# Fitting a minibinder to the enamine deaminase RidA

This site on RidA, an enamine deaminase from Alphaproteobacteria, posed a mixed chemical problem. Nonpolar valine and methionine lay among charged side chains on a helix, with loops nearby, so a binder had to cover greasy surface while accommodating charges of both signs. All structures and binding effects described here, however plausible, were computed rather than measured.

Target sequence: MPSKIDLLNPASLSPPTGYSHLAIVKAERQVHVSGQVAYDPMGKVVGEGDIAAQAEQVYANLAAALAAAGTDFTKVFKLVTYVVDLSTEKAVAVRKVRMKYLGDGPYPASTMVGVTALVDPRLLIEIEAIAALD

Starting binder, 72 residues: QEPKEIVIEKSEFEWLEQFMTDSSRKKVEDFVKKNNIEVKLGEESKAGDNAEIFNQLMDLIFDVALEDLRNQ

Predicted starting complex, target first:
């Protein structure tokens, strides 16, 4: 059976901005992608000091992980984004990169929060994802 | 010549627009005119057959909003 992801924004909640309030999922299998950080395939940090460059590498890594599982961003129903010392400017920069991968949708359920640090102090952003598999 | 119709999610556009200067709004308006785009604001983004121009326009909107935010 094909997976089904119903993205809902009930009127009882605020208007969303490039995300959905709810994802109701029916899927026989799901892939849970570990938080991706700005390591290239060789394990080198990309974009040191540059959150936009790091976000690009993180989204490329998410795309690669999803492809390896046999799925893609159209099946992602949850994203969680962790940003070191989050600010409005950083949120807009990260959202710009996200838009490149999501286009006109679908827009997953989403959380973005600030953290003090990631495991490697050169890393500025970490993103985990959950996607449906058919 | 028929316009390229797209819909941008209204609340996301308004969130980004709040950071823009008048100069940046004009850059966006000029891009829309130059590319013959009919932009609507709605509850969901929809590119239809116009995915490439939708992505280019959204990239521009984010770029100018980000630049203006950095210069505040």
């Amino acid at each position: 059976m094909p997976s089904k992801i119903d993205l809902l924004n009930p009127a009882s909640l605020s208007p969303p901005t490039g995300y959905s309030h709810l994802a109701i999922v029916k899927a026989e299998r799901q892939v849970h992608v570990s938080g991706q950080v700005a390591y290239d395939p060789m394990g080198k940090v990309v974009g040191e000091g540059d959150i936009a460059a790091q976000a690009e590498q993180v989204y490329a890594n998410l795309a690669a992980a999803l492809a390896a599982a046999g799925t893609d961003f159209t099946k992602v129903f949850k994203l969680v984004t962790y940003v070191v010392d989050l600010s409005t400017e950083k949120a807009v920069a990260v959202r710009k990169v996200r838009m490149k991968y999501l286009g006109d949708g679908p827009y997953p359920a989403s959380t973005m929060v600030g953290v003090t640090a990631l495991v490697d102090p050169r890393l500025l952003i970490e993103i985990e994802a959950i996607a449906a598999l058919d | 010549q028929e316009p390229k119709e797209i819909v941008i999610e209204k609340s996301e556009f308004e969130w980004l627009e709040q950071f823009m200067t008048d100069s940046s709004r004009k850059k966006v308006e000029d891009f829309v005119k130059k590319n013959n785009i009919e932009v609507k604001l709605g509850e969901e983004s929809k590119a239809g057959d116009n995915a490439e121009i939708f992505n280019q326009l959204m990239d521009l909107i984010f770029d100018v909003a980000l630049e203006d935010l950095r210069n505040q």

Target residues are marked as RidA's; all others belong to the binder.

## Ser11→Phe, Glu12→Thr, Leu69→Arg

In helix 1, Ser11 touched RidA's Pro15 and hydrogen-bonded to its Pro16 backbone, while Glu12 met its Thr17. Leu69, in helix 3, covered RidA's Thr88 and Val92. Predicted binding was greatly reduced from the start. No reliable pose emerged, perhaps because of added bulk or charge.

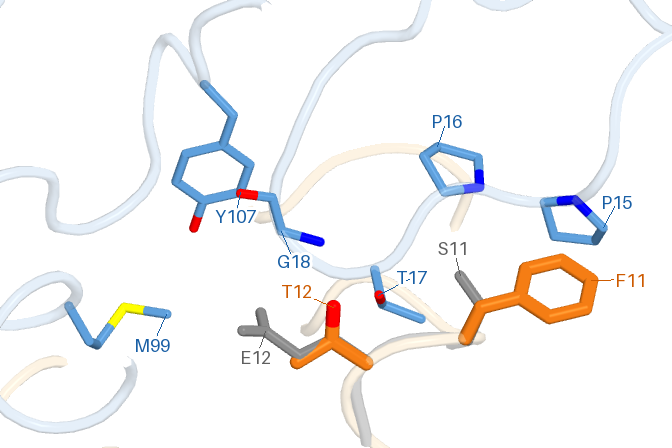
Ser11→Phe and Glu12→Thr overlaid on the earlier pose, with old side chains gray, new ones orange, and RidA residues, including Pro15, Pro16 and Thr17, blue. Only one of the repeated predictions is pictured each time, with dashes for its possible hydrogen bonds; the text counts only contacts that most of the models share.

## Glu12→Asp, Phe19→Pro, Phe62→Val

Glu12 bordered RidA's Thr17, Phe19 (helix 1) its Thr88 and Val92, and Phe62 (helix 3) its Arg95, Lys96 and Met99. The calculation strongly disfavored this variant and could not place it confidently. Proline may have distorted the helix, and both aromatic rings were gone.

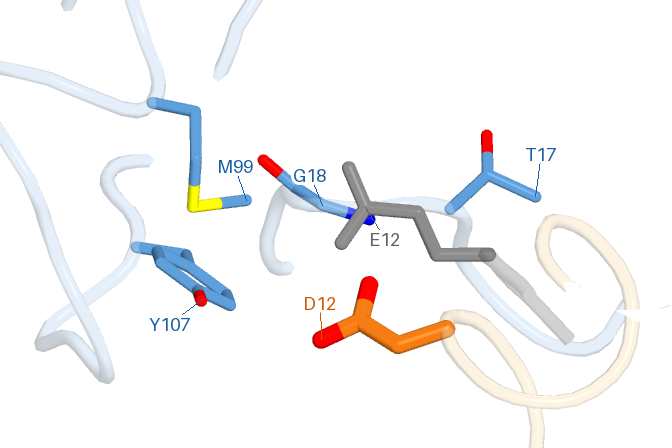
Glu12→Asp overlaid on the earlier pose, near RidA's Thr17 and Gly18.

## Lys46→Ala, Ala47→Ile, Phe62→Leu

In a binder loop, Lys46 grazed RidA's Asp104, and Ala47 held it through packing and a backbone hydrogen bond. Phe62 faced the target helix. The predicted effect was strongly negative. Leu62 kept the ring's partners and Ile47 still touched the aspartate, but the hydrogen bond vanished, as did contacts with RidA's Gly103 and Tyr107. The loop may have shifted.

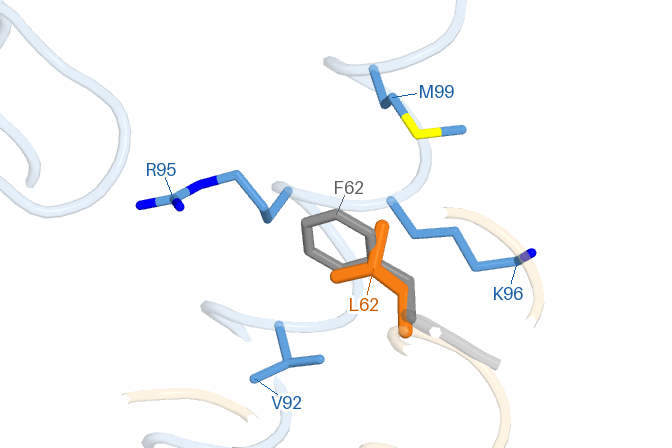
Phe62→Leu beside RidA's Arg95, Lys96 and Met99.

## Ala47→Asn, Leu66→Asn

Ala47 adjoined RidA's Asp104, and Leu66, in helix 3, rested on its Glu89, Val92 and Ala93. This variant came out far behind in the prediction. Asn47 added a hydrogen bond to RidA's Asp104, and Asn66 one to its Glu89 backbone. These probably could not repay the packing lost at position 66 and around the target's aspartate.

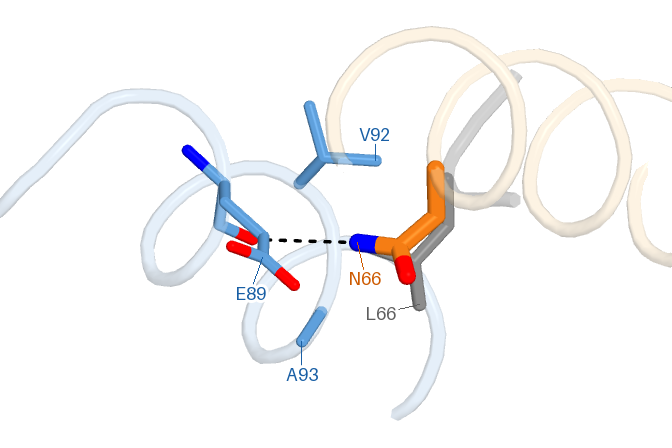
Leu66→Asn beside RidA's Glu89, Val92 and Ala93.

## Ser11→Ala, Asp59→Glu, Arg70→Lys

Ser11 bonded to RidA's Pro16 backbone, while Asp59 and Arg70, in helix 3, formed salt bridges with its Lys96 and Glu89, respectively. Predicted binding was essentially unchanged, and the start remained the best design so far. Some contact persisted at each position, but the hydrogen bond and both bridges disappeared, suggesting that they contributed little, as is common for polar pairs competing with water.

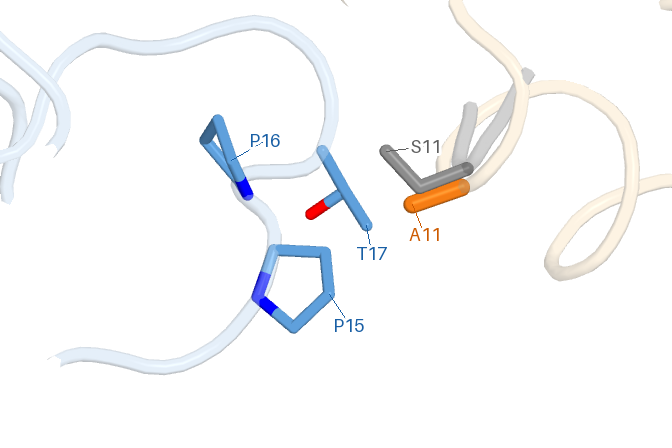
Ser11→Ala beside RidA's Pro15 and Pro16.

## Phe19→Leu, Leu66→Tyr

Phe19 and Leu66 both leaned on RidA's Val92. Replacing them was expected to hurt badly, and no dependable pose was found. Tyrosine may have crowded the target helix while leucine underfilled the ring's place.

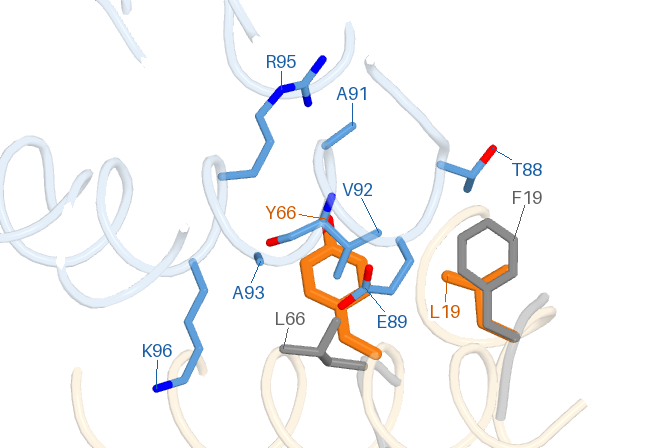
Leu66→Tyr and Phe19→Leu overlaid on the earlier pose, near RidA's Thr88, Glu89 and Val92.

## Glu12→Met, Ala47→Val, Arg70→His

Glu12 touched RidA's Thr17, Ala47 bonded to its Asp104, and Arg70 paired with its Glu89. Predicted binding was reduced. Met12 additionally reached RidA's Gly18, Met99 and Tyr107, and His70 replaced the salt bridge with a hydrogen bond. Val47, like isoleucine earlier, lost the backbone bond, suggesting that β-branched side chains suited this loop position poorly.

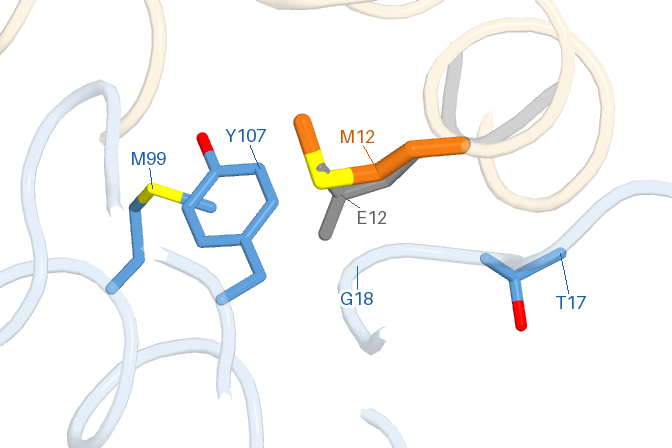
Glu12→Met among RidA's Thr17, Gly18, Met99 and Tyr107.

## Ser11→Gly, Lys46→His, Phe62→Arg

Ser11 met RidA's Pro15 and Pro16, Lys46 brushed its Asp104, and Phe62 lay against its helix. The variant was heavily disfavored by the calculation, with its placement uncertain. Arg62 may have been repelled by RidA's Arg95 and Lys96, and glycine tends to loosen helices.

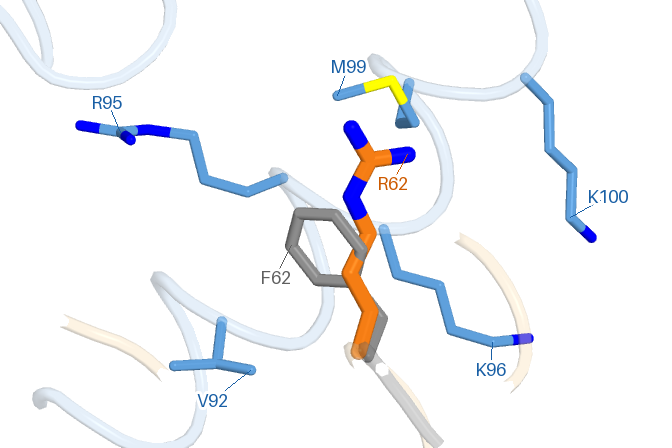
Phe62→Arg overlaid on the earlier pose, near RidA's Arg95, Lys96 and Met99.

## Ala47→Pro, Phe62→Met, Leu66→Arg

Ala47 held RidA's Asp104, while Phe62 and Leu66 covered the target helix. The predicted effect was sharply negative, leaving no trustworthy pose. Possible causes included proline's lack of a backbone NH and arginine's charge beside RidA's Val92.

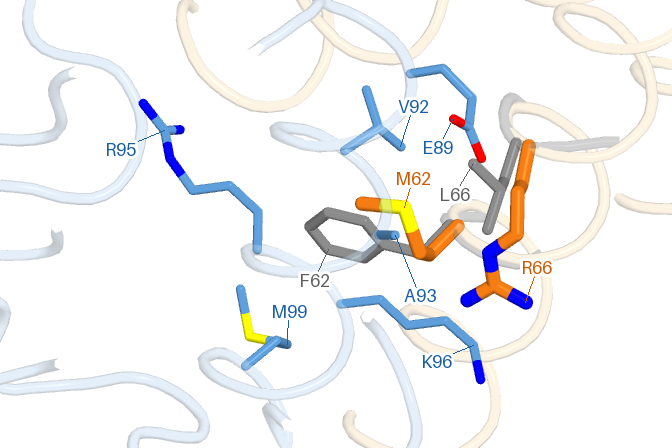
Phe62→Met and Leu66→Arg overlaid on the earlier pose, near RidA's Val92, Lys96 and Met99.

## Glu12→Leu, Phe62→Asp, Leu69→Lys

Glu12 contacted RidA's Thr17, Phe62 its Arg95, Lys96 and Met99, and Leu69 its Thr88 and Val92. This combination came out far behind in the prediction and lacked a convincing pose. Although aspartate complemented the nearby positive charges, the carbon stems of arginine and lysine probably favored a nonpolar partner.

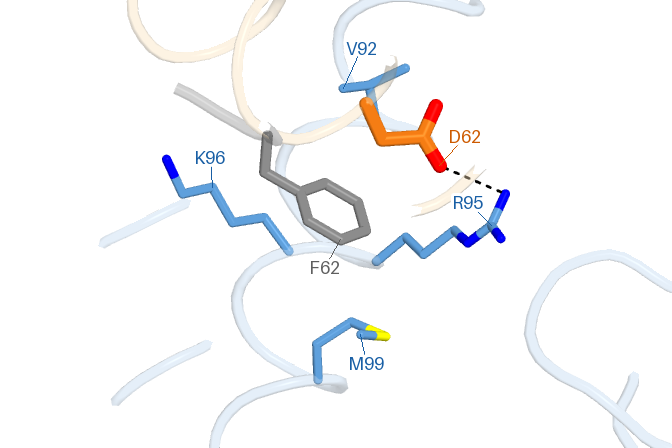
Phe62→Asp with RidA's Arg95, Lys96 and Met99.

## Phe62→Tyr, Leu69→Ala

Phe62 and Leu69 met the target helix near RidA's Met99 and Thr88, respectively. Predicted binding was much reduced. Tyr62 retained the same partners and Trp15, in helix 1, gained contact with RidA's Ala91, but Ala69 made no lasting contact. Lost leucine packing or an awkwardly buried hydroxyl could have been responsible.

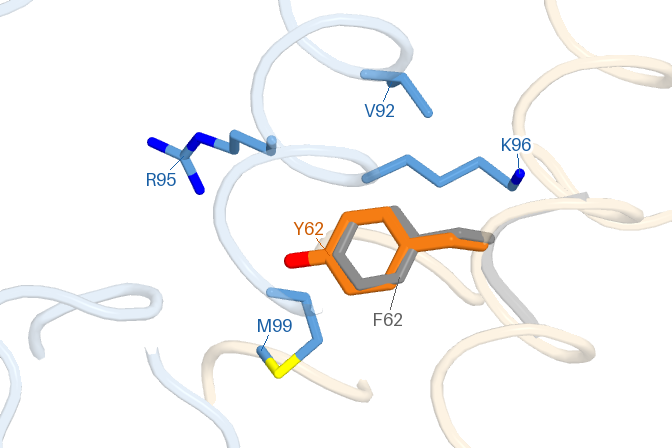
Phe62→Tyr beside RidA's Arg95, Lys96 and Met99.

## Glu9→Asp, Leu69→Lys

Glu9, in strand 1, hydrogen-bonded to RidA's Gly18 backbone, and Leu69 covered its Thr88 and Val92. These edits were expected to hurt severely, and the pose was unresolved. Aspartate may have been too short, or lysine too polar for the patch.

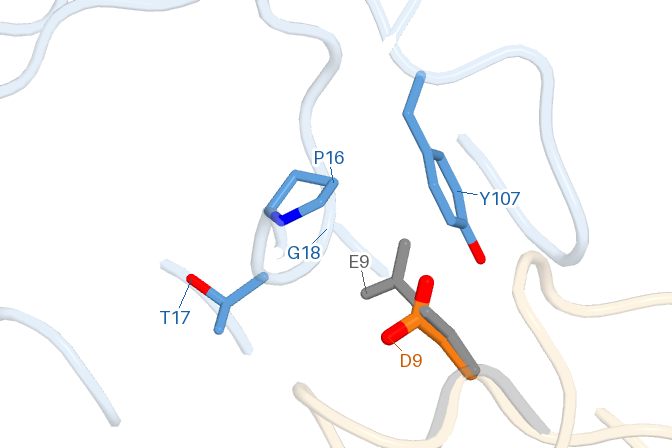
Glu9→Asp overlaid on the earlier pose, near RidA's Thr17 and Gly18.

## Glu9→Gln, Phe54→Trp

Glu9 bonded to RidA's Gly18, while Phe54, in helix 3, lay against its Gly103 and Asp104. Predicted binding was improved, and both edits were carried forward in the best design so far. Gln9 kept the hydrogen bond without the charge, and Trp54 kept the old contacts while extending to RidA's Met99. Broader nonpolar coverage plausibly helped, although neither edit was tested alone.

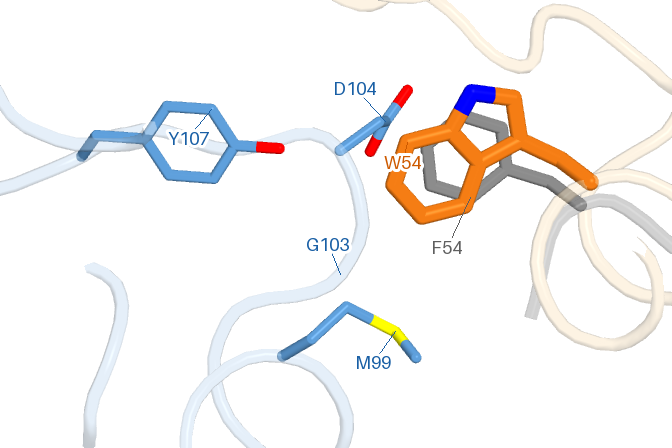
Phe54→Trp beside RidA's Met99, Gly103 and Asp104.

## Leu16→Phe, Phe62→His, Arg70→Gln

In the updated design, Leu16 (helix 1) touched RidA's Val92, Phe62 its Arg95, Lys96 and Met99, and Arg70 its Glu89. The calculation strongly disfavored the variant. All three positions kept their partners, with Gln70 trading the salt bridge for a hydrogen bond. The contacts therefore explained little, though histidine's polarity may have mattered.

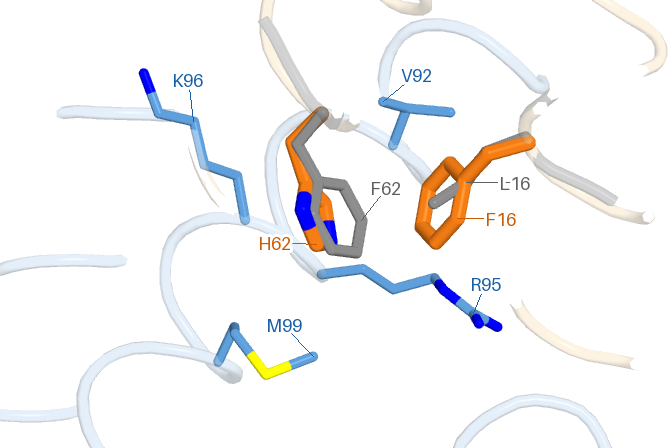
Phe62→His and Leu16→Phe near RidA's Val92, Arg95, Lys96 and Met99.

## Glu12→Ala, Gly48→Ala, Asp59→Lys

Glu12 met RidA's Thr17, the loop residue Gly48 skimmed its Asp104, and Asp59 paired with its Lys96. The predicted effect was very negative, and no pose was reliable. Lys59 may have repelled the target lysine, or losing glycine may have strained the loop.

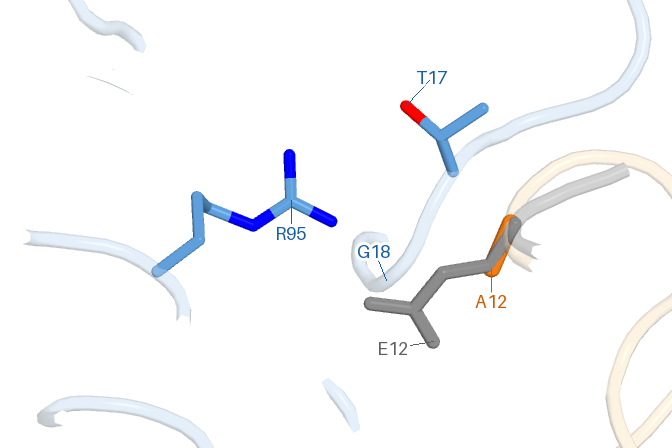
Glu12→Ala overlaid on the earlier pose, near RidA's Thr17 and Gly18.

## Phe19→His, Lys46→Ile

Phe19 now rested on RidA's Thr88, and Lys46 lightly touched its Asp104. The variant came out behind in the prediction. Both contacts persisted, leaving the cause unclear; a more polar ring might have packed less favorably.

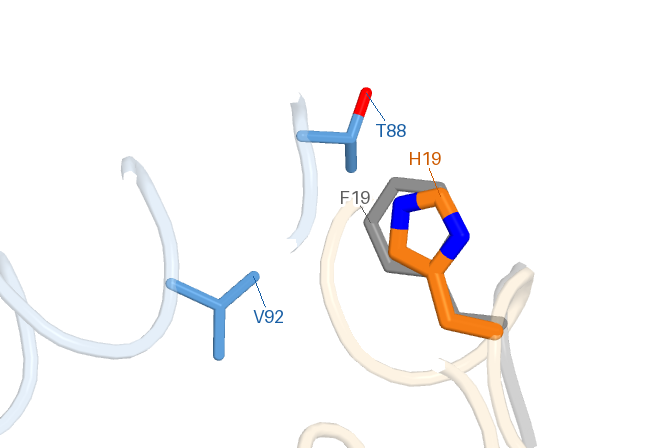
Phe19→His beside RidA's Thr88 and Val92.

## Glu12→Leu, Ser45→Ala, Ala51→Lys

Glu12 touched RidA's Thr17, and the loop residue Ser45 its Asp104 and Tyr107. Ala51, in helix 3, had no consistent target partner. The calculation favored this variant over the best design so far, and all three edits were kept. Leu12 and Ala45 preserved the contacts with less polar side chains, while Lys51 formed a salt bridge with RidA's Asp104. Any of these changes could have contributed.

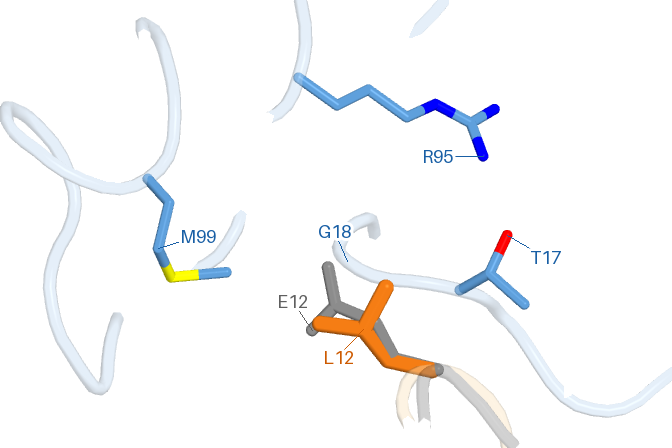
Glu12→Leu near RidA's Thr17, Gly18, Arg95 and Met99.

## What the predictions favored

This last variant was the best overall, far ahead of the start in predicted binding and with a confidently modelled interface. It combined Glu9→Gln, Glu12→Leu, Ser45→Ala, Ala51→Lys and Phe54→Trp.

Final binder: QEPKEIVIQKSLFEWLEQFMTDSSRKKVEDFVKKNNIEVKLGEEAKAGDNKEIWNQLMDLIFDVALEDLRNQ

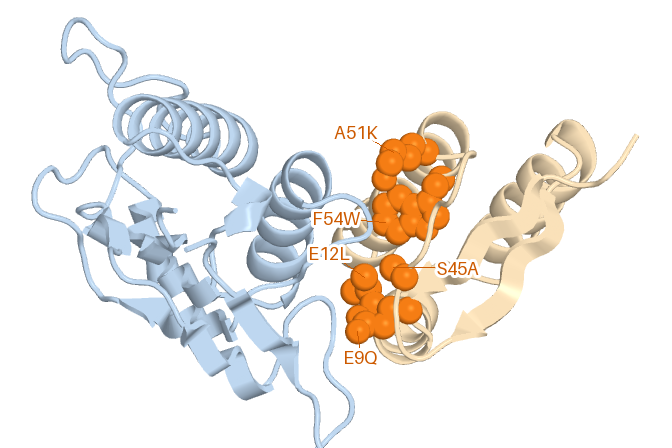
The final complex, with RidA pale blue, the binder pale orange, and side chains that differ from the start as orange spheres.

Because edits always came in groups, preferences at single positions remained inferences. The predictions favored a nonpolar face against the target helix: Trp15, Leu16, Phe19, Leu66 and Leu69 around RidA's Val92, and Trp54, Met58 and Phe62 against its Met99. Every variant that replaced Phe62, Leu66 or Leu69 fell far behind.

At the target loops, the favored design offered RidA's Gly18 a neutral hydrogen-bonding Gln9, its Thr17 a nonpolar Leu12, and its Asp104 a positive Lys51 alongside small Ala45 and Ala47. The salt bridges from Asp59 and Arg70 appeared dispensable when the charges were conserved.

The predictions argued against charged or polar replacements in the nonpolar face, resizing positions 62, 66 or 69, reversing the charge at 59, and putting proline or larger side chains at 47.